Reshaping an antibody against an S1 motif protein

The surface this antibody covers centres on a short helical stretch of its target, an S1 motif domain-containing protein from Streptosporangiaceae. Leucine and methionine side chains sit there among polar neighbours, with a tryptophan-bearing strand and a few loops nearby. Every structure and effect described here is computed by a prediction model and may not reflect real binding.

Target: MSTPTETAPTIGRIVHYKLSGHDVSMINLESMQSFGGQSVIRSPAKLGDVLPAIITRTYEGSGSAVNLQVFLDGNHSYWATSRSQGTDHGQWSWPTRA

Starting antibody Fv: VH: DVQLQESGPSLVKPSQTLSLTCSVTGDSITDDLWSWIRKFPGNRLEYMGYVDDEGETEYNPSLKSRISITRDTSKNQYYLDLNSVTTEDTATYYCANGTFVYWGQGTLVTVSA VL: DIVLTQSPATLSVTPGNSVSLSCRASQSLYKYLHWYQQKSHESPRLLIKFASKLMSGIPSRFSGSGSGTDFTLSINSVETEDFGMYFCQQVFTENTTFGGGTKLEIK

In silico complex, binder last:
Amino acid sequence: MSTPTETAPTIGRIVHYKLSGHDVSMINLESMQSFGGQSVIRSPAKLGDVLPAIITRTYEGSGSAVNLQVFLDGNHSYWATSRSQGTDHGQWSWPTRA
Amino acid sequence: DVQLQESGPSLVKPSQTLSLTCSVTGDSITDDLWSWIRKFPGNRLEYMGYVDDEGETEYNPSLKSRISITRDTSKNQYYLDLNSVTTEDTATYYCANGTFVYWGQGTLVTVSA
Amino acid sequence: DIVLTQSPATLSVTPGNSVSLSCRASQSLYKYLHWYQQKSHESPRLLIKFASKLMSGIPSRFSGSGSGTDFTLSINSVETEDFGMYFCQQVFTENTTFGGGTKLEIK
């Protein structure tokens, strides 16, 4: 269908997203108990975890930069903004077929 | 109960490498991200970077050419090396976990000839 | 980099009175802003995460509000233990940045 390296990102496409340290910090802090409330997360996010995500915004003139709704393994999602295509931390890539 | 403590020299000469140790108790450094932050005279805070449970690092772009953060899991310690320091690197240096909830007490490092 | 401007730089208050501290961002952060307290000779302490969520163990006289570019930390009925520095931190971008701080001092 699409190839990972040549397909322009479009809203609604499903991609793989590799967590950065910033993402891990945000995800794990959000899950920590707040005053007067309870927040439950199943396991801490780890640097380099690869998760499914959906493109929610594209940016004209910024190449591969997109916003993503990242689906955590649990009852949470995480909004990652302005992330470029690639295989490094904090980058998204097209799912590959083995 | 997580506690972090910085240690290292309080005086470093220009052009040398500033080297600090963060000792962690009450948690294993393989369970979190471990950061360095510094506070300059005048109260400006600057995030420096982190090391993770696999030894991977990410650094503030402004420091990337001269910073190194490493770890020793057997000692439950992680380290900051800042190369080629100048008087502008004089600051209180803090270690902290990845969510910035647990901080060390800070150590003042003065860079002067 | 995202610039955070905190005002006022110094705020003098008599214990028992209420205060508000301002943090203004150079671009929208949505709600991705944290507040810290740092007393003399202590490390920073996270008070409020994500603009308005009070951390466990922080007194309920502290609250946070705002979104986008304008954020406020409010302290209802300041106590003597509250004097010190207050910093905001943007966590919208990976290169997190801090405001210059507001010093809360006794009048």
């Amino acid at each position: 269908m699409s190839t990972p390296t040549e397909t322009a990102p479009t809203i609604g496409r499903i991609v793989h997203y590799k967590l950065s340290g910033h993402d891990v910090s945000m995800i794990n802090l959000e899950s920590m108990q707040s005053f007067g409330g309870q927040s439950v997360i199943r396991s801490p996010a780890k640097l380099g975890d690869v998760l499914p995500a959906i493109i929610t915004r594209t940016y004209e003139g910024s190449g591969s930069a997109v916003n993503l709704q990242v689906f955590l393994d649990g009852n949470h999602s995480y909004w990652a903004t302005s992330r470029s295509q690639g295989t490094d931390h904090g980058q998204w890539s097209w799912p590959t077929r083995a | 109960d997580v506690q972090l403590q910085e240690s290292g020299p309080s005086l470093v000469k220009p052009s040398q490498t500033l080297s600090l140790t963060c000792s962690v108790t009450g948690d294993s450094i393989t369970d979190d991200l471990w950061s360095w932050i510094r506070k300059f005279p005048g109260n400006r805070l600057e995030y420096m970077g982190y090391v993770d449970d696999e030894g991977e690092t990410e650094y503030n772009p402004s420091l990337k050419s001269r910073i190194s953060i490493t770890r020793d899991t057997s000692k439950n310690q992680y380290y900051l090396d800042l190369n080629s320091v100048t008087t502008e690197d004089t600051a209180t240096y803090y270690c902290a976990n990845g969510t910035f909830v647990y901080w060390g007490q800070g150590t003042l490092v003065t860079v002067s000839a | 980099d995202i610039v955070l401007t905190q005002s006022p730089a110094t705020l003098s208050v008599t214990p028992g009175n209420s205060v508000s501290l301002s943090c203004r961002a150079s671009q929208s952060l949505y709600k991705y802003l944290h507040w810290y307290q740092q007393k003399s000779h202590e490390s920073p302490r996270l008070l409020i995460k994500f603009a308005s969520k009070l951390m466990s163990g922080i007194p309920s006289r502290f609250s946070g509000s705002g979104s986008g570019t304008d954020f406020t930390l409010s302290i209802n009925s300041v106590e003597t233990e509250d004097f010190g520095m207050y910093f905001c931190q943007q966590v919208f971008t990976e290169n997190t940045t801090f405001g210059g701080g507001t010093k809360l001092e006794i009048k």

Binder residues are marked HC (heavy chain) or LC (light chain), and unmarked residues belong to the target. Numbering runs sequentially along each chain. Each step is compared with the parent, meaning the best design so far.

Step 1 is LC F50L, in CDR-L2, where the phenylalanine packs against M26, L29 and E30 on the helix. Should the variant bind worse than the parent? Prediction: yes, far worse. The model no longer settles on a reliable pose. Leucine is also hydrophobic, so the broad, flat shape of the ring is probably what matters here.

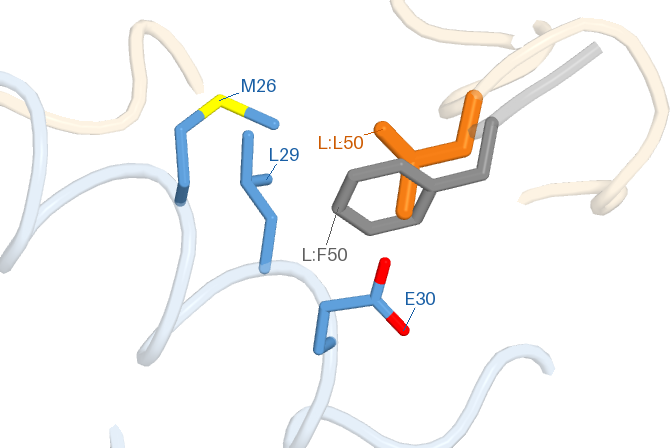
LC F50L beside M26, L29 and E30, with the old side chain in gray, the new one in orange and target residues in blue. Dashes in these pictures mark polar contacts in a single prediction; the text goes by what most predictions agree on, which may be fewer bonds.

Step 2 is LC K53Q, replacing a CDR-L2 lysine that only grazes E30. Is this a weaker or stronger partner? Prediction: apparently neither, so the parent stays. Glutamine brushes S34 instead, and trading one marginal contact for another seems to matter little.

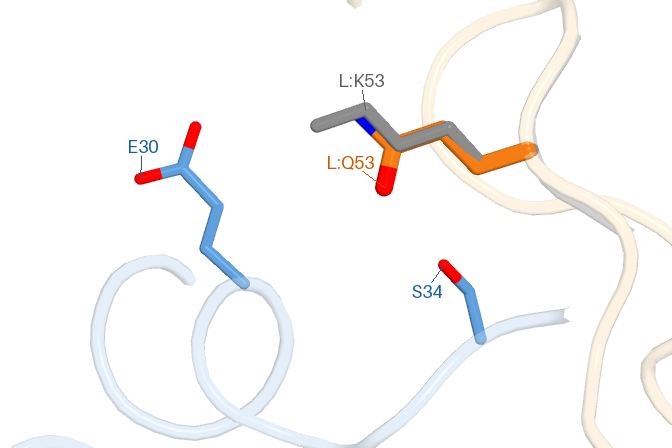
LC K53Q with E30 and S34.

Step 3 is HC T99L, in CDR-H3, where threonine rests on S25 and L29. Does it raise, lower or preserve binding? Prediction: it preserves it, and is not carried forward. Leucine keeps those contacts and reaches N28, suggesting there is room for a larger side chain but little reward.

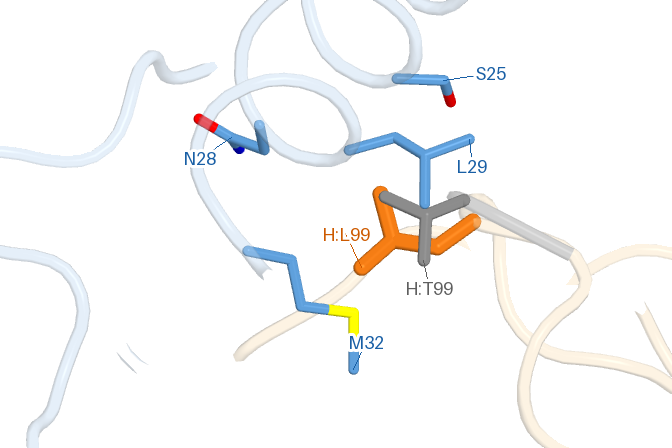
HC T99L with S25, N28, L29 and M32.

Step 4 is LC L54S, at a CDR-L2 position with no steady target contact. Should binding suffer? Prediction: no, it is about the same, and the parent stays. Serine makes no steady contact either. Elsewhere, HC E56 gains a hydrogen bond to H89 while LC F92 slips off W79.

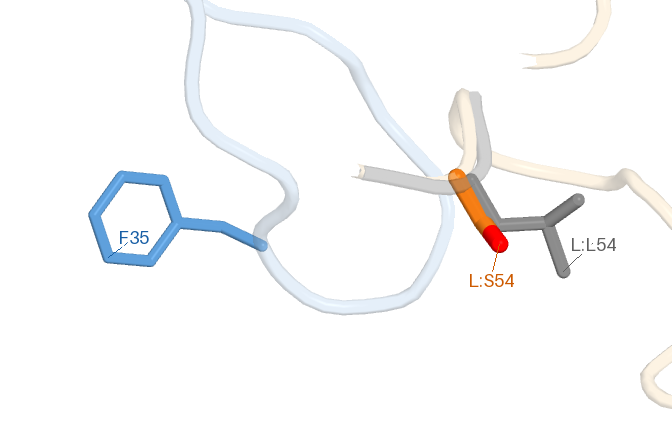
LC L54S with F35.

Step 5 is LC V91S, in CDR-L3. The valine packs on M26, and its backbone hydrogen-bonds to H22. Is the variant a weaker or stronger partner? Prediction: stronger, it appears, and it becomes the parent. Serine keeps both interactions, while LC H34 and LC L46 stop packing on L29. The contacts do not explain the gain, though a smaller side chain might let the helix settle more comfortably.

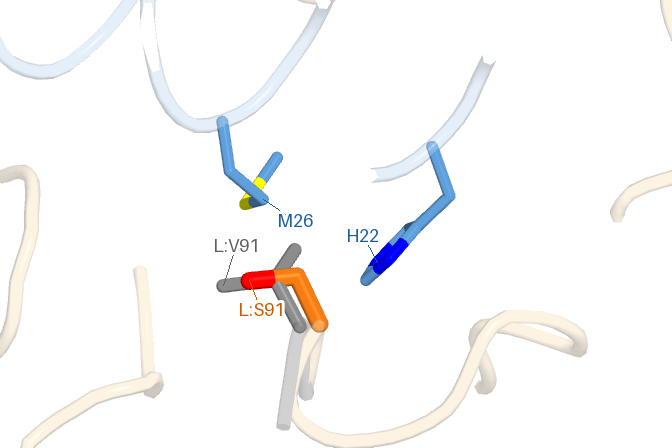
LC V91S with H22 and M26.

Step 6 combines HC E54L, HC V101W, LC Y32I and LC H34F. In the parent, HC E54 grazes L47, HC V101 packs on M32, LC Y32 packs on M26, and LC H34 lightly touches M26 and L29. Does the set raise, lower or preserve binding? Prediction: it lowers it sharply.

The HC replacements touch much the same places, LC F34 packs on M26 and L29, and HC D31 gains a salt bridge to R42. However, LC I32 hardly reaches M26, and LC K49 loses its packing on L29. A disturbed fit around the helix is plausible, but no single substitution can be blamed.

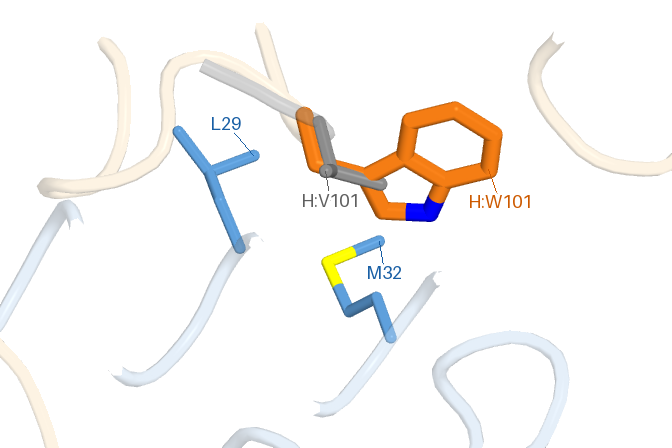
HC V101W with L29 and M32.

Step 7 returns to LC K53Q, now in a parent whose lysine forms a salt bridge with E30. Should the variant bind worse? Prediction: no, about the same, so it is set aside. Glutamine merely grazes E30. The bridge seems dispensable, as exposed charge pairs often are when water competes for both partners.

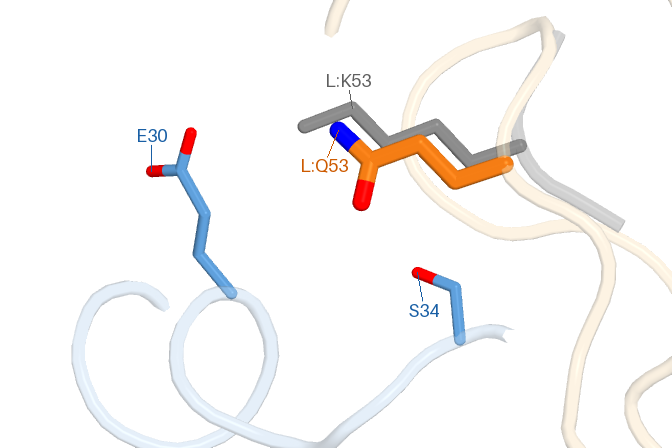
LC K53Q near E30 and S34.

Step 8 is LC F50Y, adding a hydroxyl to the ring that now packs on L29 and E30. Is this a weaker or stronger partner? Prediction: weaker, it appears. Tyrosine keeps the packing and adds a hydrogen bond to the M26 backbone. That bond may not repay the cost of fitting a polar group against the helix. Together with step 1, this suggests a site suited to a plain aromatic ring.

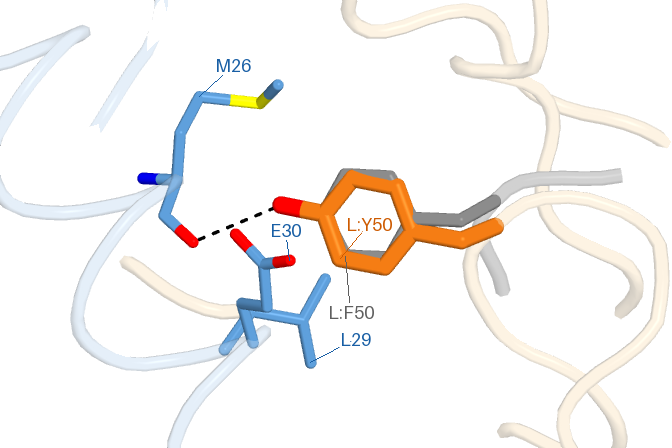
LC F50Y with M26, L29 and E30.

Step 9 is LC M55F, replacing a CDR-L2 methionine that has no steady contact. Does it raise, lower or preserve binding? Prediction: it preserves it, leaving the parent in place. The ring reaches M32, and HC D53 now packs on L47. Aromatic rings pair well with methionine, but this contact alone brings no clear predicted benefit.

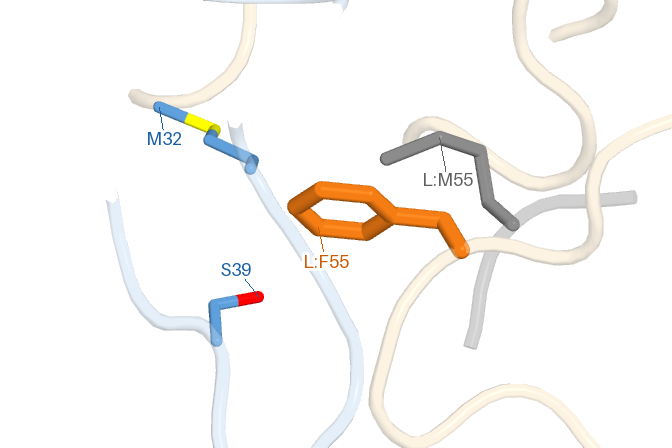
LC M55F with M32 and S39.

Step 10 combines HC D53Y, HC E54Y, LC T93N and LC E94L. HC D53 grazes K46 and L47, and HC E54 grazes L47. LC T93 hydrogen-bonds to H22 through its backbone, while LC E94 packs on H22. Should the variant bind worse? Prediction: yes, by a wide margin.

Both tyrosines pack on L47, HC Y53 also meets V24, and LC L94 stays against H22. But LC N93 loses the hydrogen bond, LC Y32 leaves M26, and LC K49 loses its bond to the M32 backbone. The added packing may come at the expense of the light chain's hold on the helix.

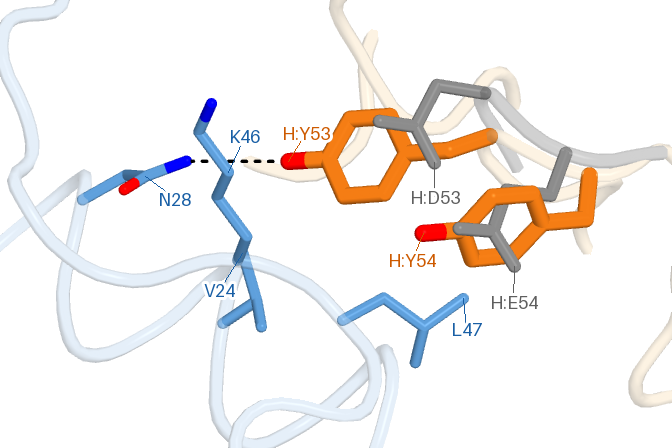
HC D53Y and HC E54Y with V24, N28, K46 and L47.

Step 11 combines HC D52E, HC Y102V, LC Y30I and LC K53T. HC D52 packs on L47, HC Y102 has no steady contact, LC Y30 packs on W79, and LC K53 pairs with E30. Is the result a weaker or stronger partner? Prediction: apparently neither, and the parent stays.

HC E52 and LC I30 keep their predecessors' contacts, while HC V102 and LC T53 make no steady ones. HC E56 gains packing on L47, and HC T99 loses it on S25. These positions appear tolerant, although opposing effects could be cancelling.

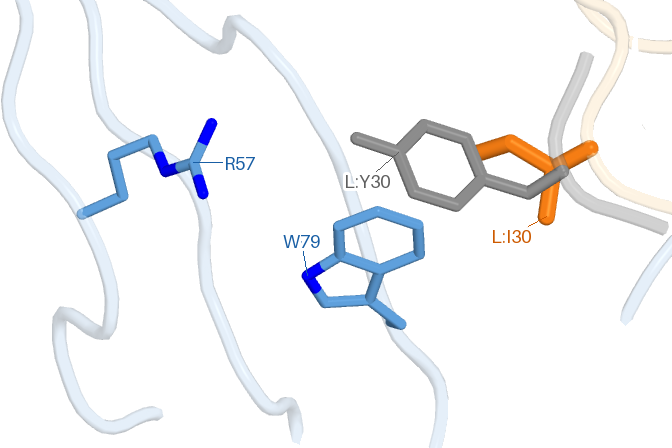
LC Y30I with R57 and W79.

Step 12 combines HC L33E, HC Y102F, LC F50L and LC E94I. HC L33 packs on G21 and V24, LC F50 on L29 and E30, and LC E94 on H22, while HC Y102 makes no steady contact. Does the set raise, lower or preserve binding? Prediction: it lowers it greatly, and no dependable pose emerges. LC F50L did the same alone in step 1 and may be sufficient, though a charge at HC 33 could also be costly.

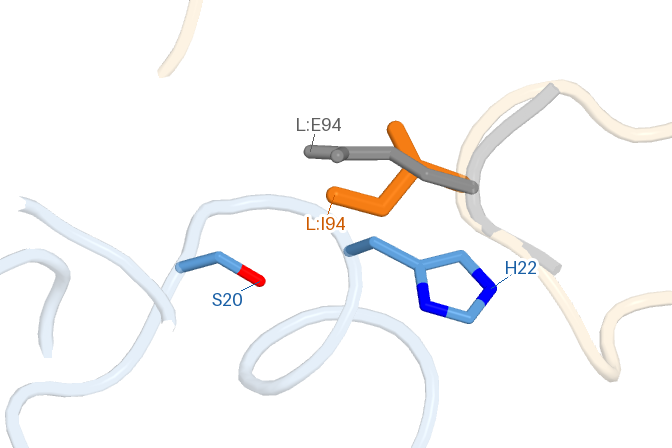
LC E94I laid onto the parent's pose, with S20 and H22.

Step 13 combines HC G98N, LC Y30H, LC S91V and LC F92K. The HC G98 backbone hydrogen-bonds to S25, LC Y30 packs on W79, LC S91 engages H22 and M26, and LC F92 packs on T81. Should the variant bind worse? Prediction: yes, worse than the parent.

Each new residue keeps the same partners, with HC N98 both bonding to and packing on S25. LC H34 regains L29, and LC Y32 loses M26. Undoing step 5 is a likely contributor, though the other substitutions may share the cost.

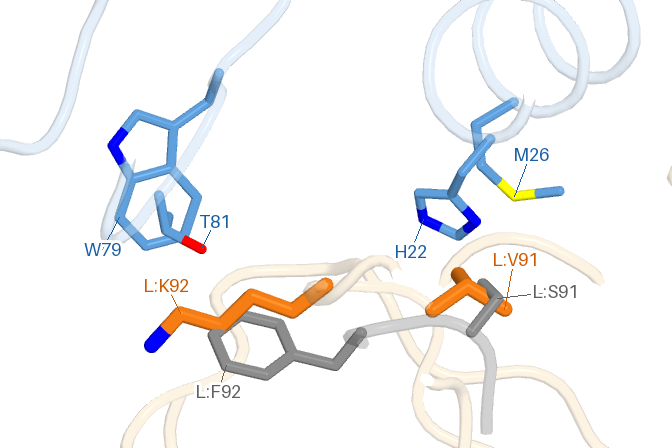
LC S91V and LC F92K with H22, M26, W79 and T81.

Step 14 combines HC T99I, LC Y30W, LC F50I and LC L54A. HC T99 lies against S25, N28 and L29, LC Y30 against W79, and LC F50 against L29 and E30. LC L54 has no steady contact. Is this a weaker or stronger partner? Prediction: much weaker, it appears.

HC I99 extends to M32, LC W30 stays on W79, and LC A54 remains out of contact. LC Y32 gains a hydrogen bond to E30 as LC K53 loses its salt bridge. LC I50 no longer packs on L29, and given steps 1 and 8, the missing phenylalanine is the leading suspect.

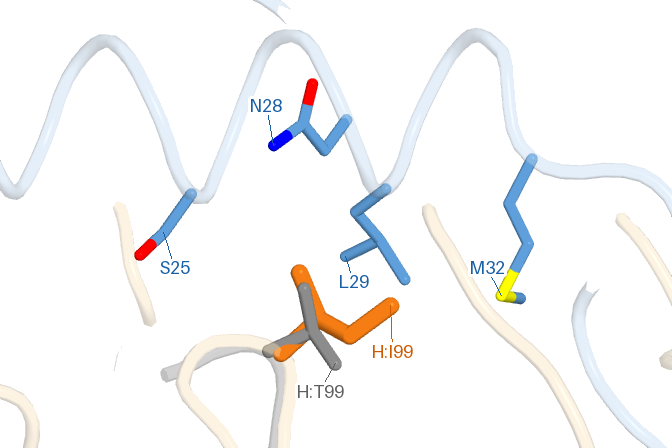
HC T99I with S25, N28, L29 and M32.

Step 15 combines HC L33S, HC D52S, HC Y102W and LC T93Y. HC L33 covers G21 and V24, HC D52 packs on L47, HC Y102 has no steady contact, and the LC T93 backbone bonds to H22. Does the set raise, lower or preserve binding? Prediction: it lowers it.

HC S52 keeps L47 and HC W102 still makes no steady contact, but HC S33 loses its hold and LC Y93 only brushes H22. Either loss near the start of the helix could account for the decline.

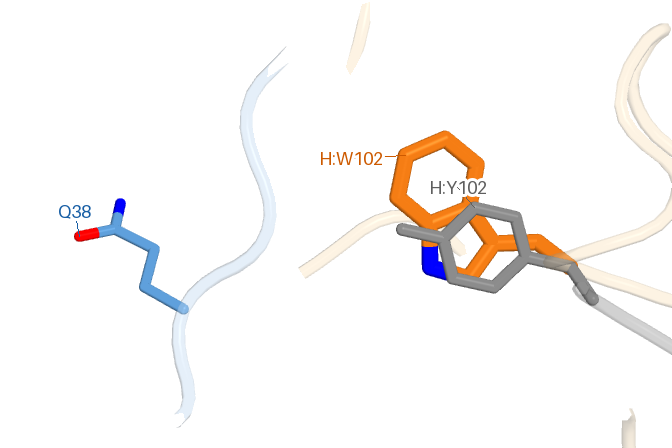
HC Y102W with Q38.

Step 16 combines HC T99S, HC Y102F, LC Y32D and LC L54I. HC T99 packs on S25, N28 and L29, and LC Y32 on M26, while the other two lack steady contacts. Should the variant bind worse? Prediction: yes, far worse.

HC S99 retains only L29, HC F102 grazes M32, and LC I54 stays out of contact. LC D32 still meets M26, but a carboxylate is a poor companion for methionine. That mismatch and the thinner packing at HC 99 are both plausible causes.

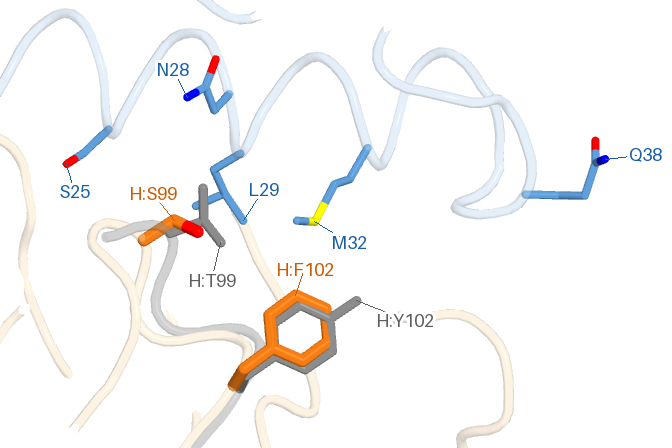
HC T99S and HC Y102F with S25, N28, L29, M32 and Q38.

Step 17 combines HC D52F, LC Y30H, LC K53Q and LC M55F. HC D52 packs on L47, LC Y30 packs on W79, LC K53 pairs with E30, and LC M55 has no steady contact. Is the result a weaker or stronger partner? Prediction: stronger, it appears, and all four substitutions enter the new parent.

HC F52 spans G21, L47 and H89, LC H30 keeps W79, LC Q53 grazes E30, and LC F55 packs on M32. HC Y50 gains a bond to the H22 backbone, and HC D53 packs on L47. Broader nonpolar coverage may help, but the credit belongs to the group, especially as LC K53Q and LC M55F were each neutral alone.

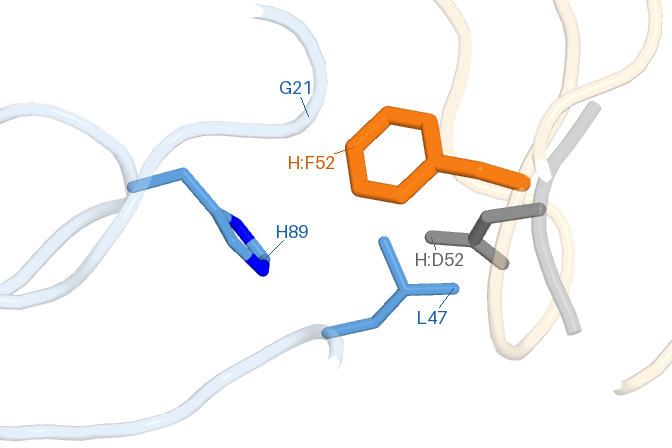
HC D52F with G21, L47 and H89.

Step 18 combines HC F52D, HC D53T, HC E56G and HC G98L. HC F52 covers G21, L47 and H89, HC D53 packs on L47, HC E56 packs on H89, and the HC G98 backbone bonds to S25. Does the set raise, lower or preserve binding? Prediction: it raises it, and this variant becomes the parent.

HC D52 keeps only L47, HC T53 grazes it, and HC G56 has no steady contact. HC L98 trades the backbone bond for packing on S25. HC E54 now packs on L47 and LC S56 bonds to S34, while HC Y50 loses its bond to H22. Filling space beside the helix or thinning the acidic cluster in CDR-H2 may help, but neither is isolated. The ring at HC 52 is evidently not required in this setting.

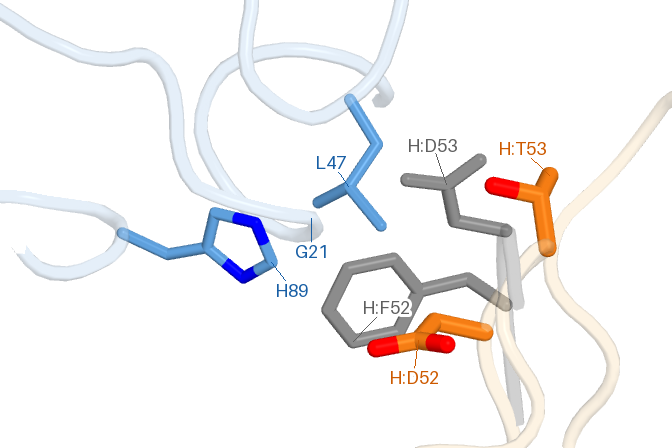
HC F52D and HC D53T with G21, L47 and H89.

That variant is the best overall, with a confidently modelled interface and far better predicted binding than the start. It carries HC D53T, HC E56G and HC G98L, along with LC Y30H, LC K53Q, LC M55F and LC V91S.

Final design: VH: DVQLQESGPSLVKPSQTLSLTCSVTGDSITDDLWSWIRKFPGNRLEYMGYVDTEGGTEYNPSLKSRISITRDTSKNQYYLDLNSVTTEDTATYYCANLTFVYWGQGTLVTVSA VL: DIVLTQSPATLSVTPGNSVSLSCRASQSLHKYLHWYQQKSHESPRLLIKFASQLFSGIPSRFSGSGSGTDFTLSINSVETEDFGMYFCQQSFTENTTFGGGTKLEIK

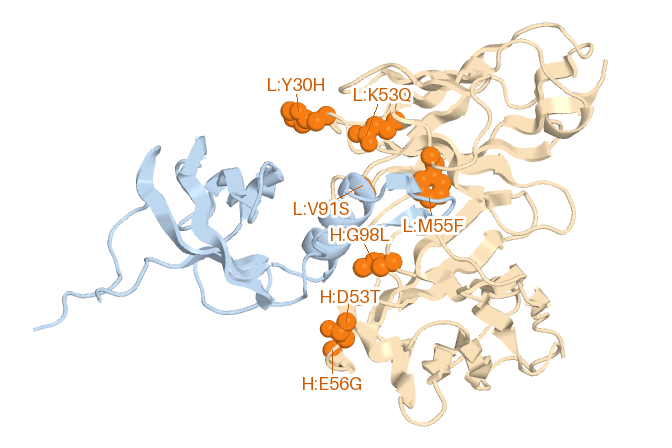
The final complex, with the target in pale blue, the binder in pale orange and side chains that differ from the start as orange spheres.

For this target, the predictions favor a close fit along the helix from G21 to E30. The clearest preferences are phenylalanine at LC 50, against M26, L29 and E30, and serine over valine at LC 91, beside H22 and M26. Evidence from combined substitutions also supports keeping tyrosine at LC 32 on M26, leucine at HC 33 on G21, and threonine at LC 93 near H22. Threonine or leucine suits HC 99 against S25 and L29, and the best design adds leucine at HC 98. LC K49 bonds to the target backbone at the end of the helix, though it is never varied.

The edges look more forgiving. W79 accepts ring-shaped or branched side chains at LC 30, M32 accommodates phenylalanine at LC 55, and LC 53 needs no positive charge. The predictions argue against an aliphatic or hydroxyl-bearing replacement at LC 50 and, less firmly, against charges at LC 32 or HC 33. Above all, they disfavor adding contacts at the edges if doing so loosens the fit around the helix.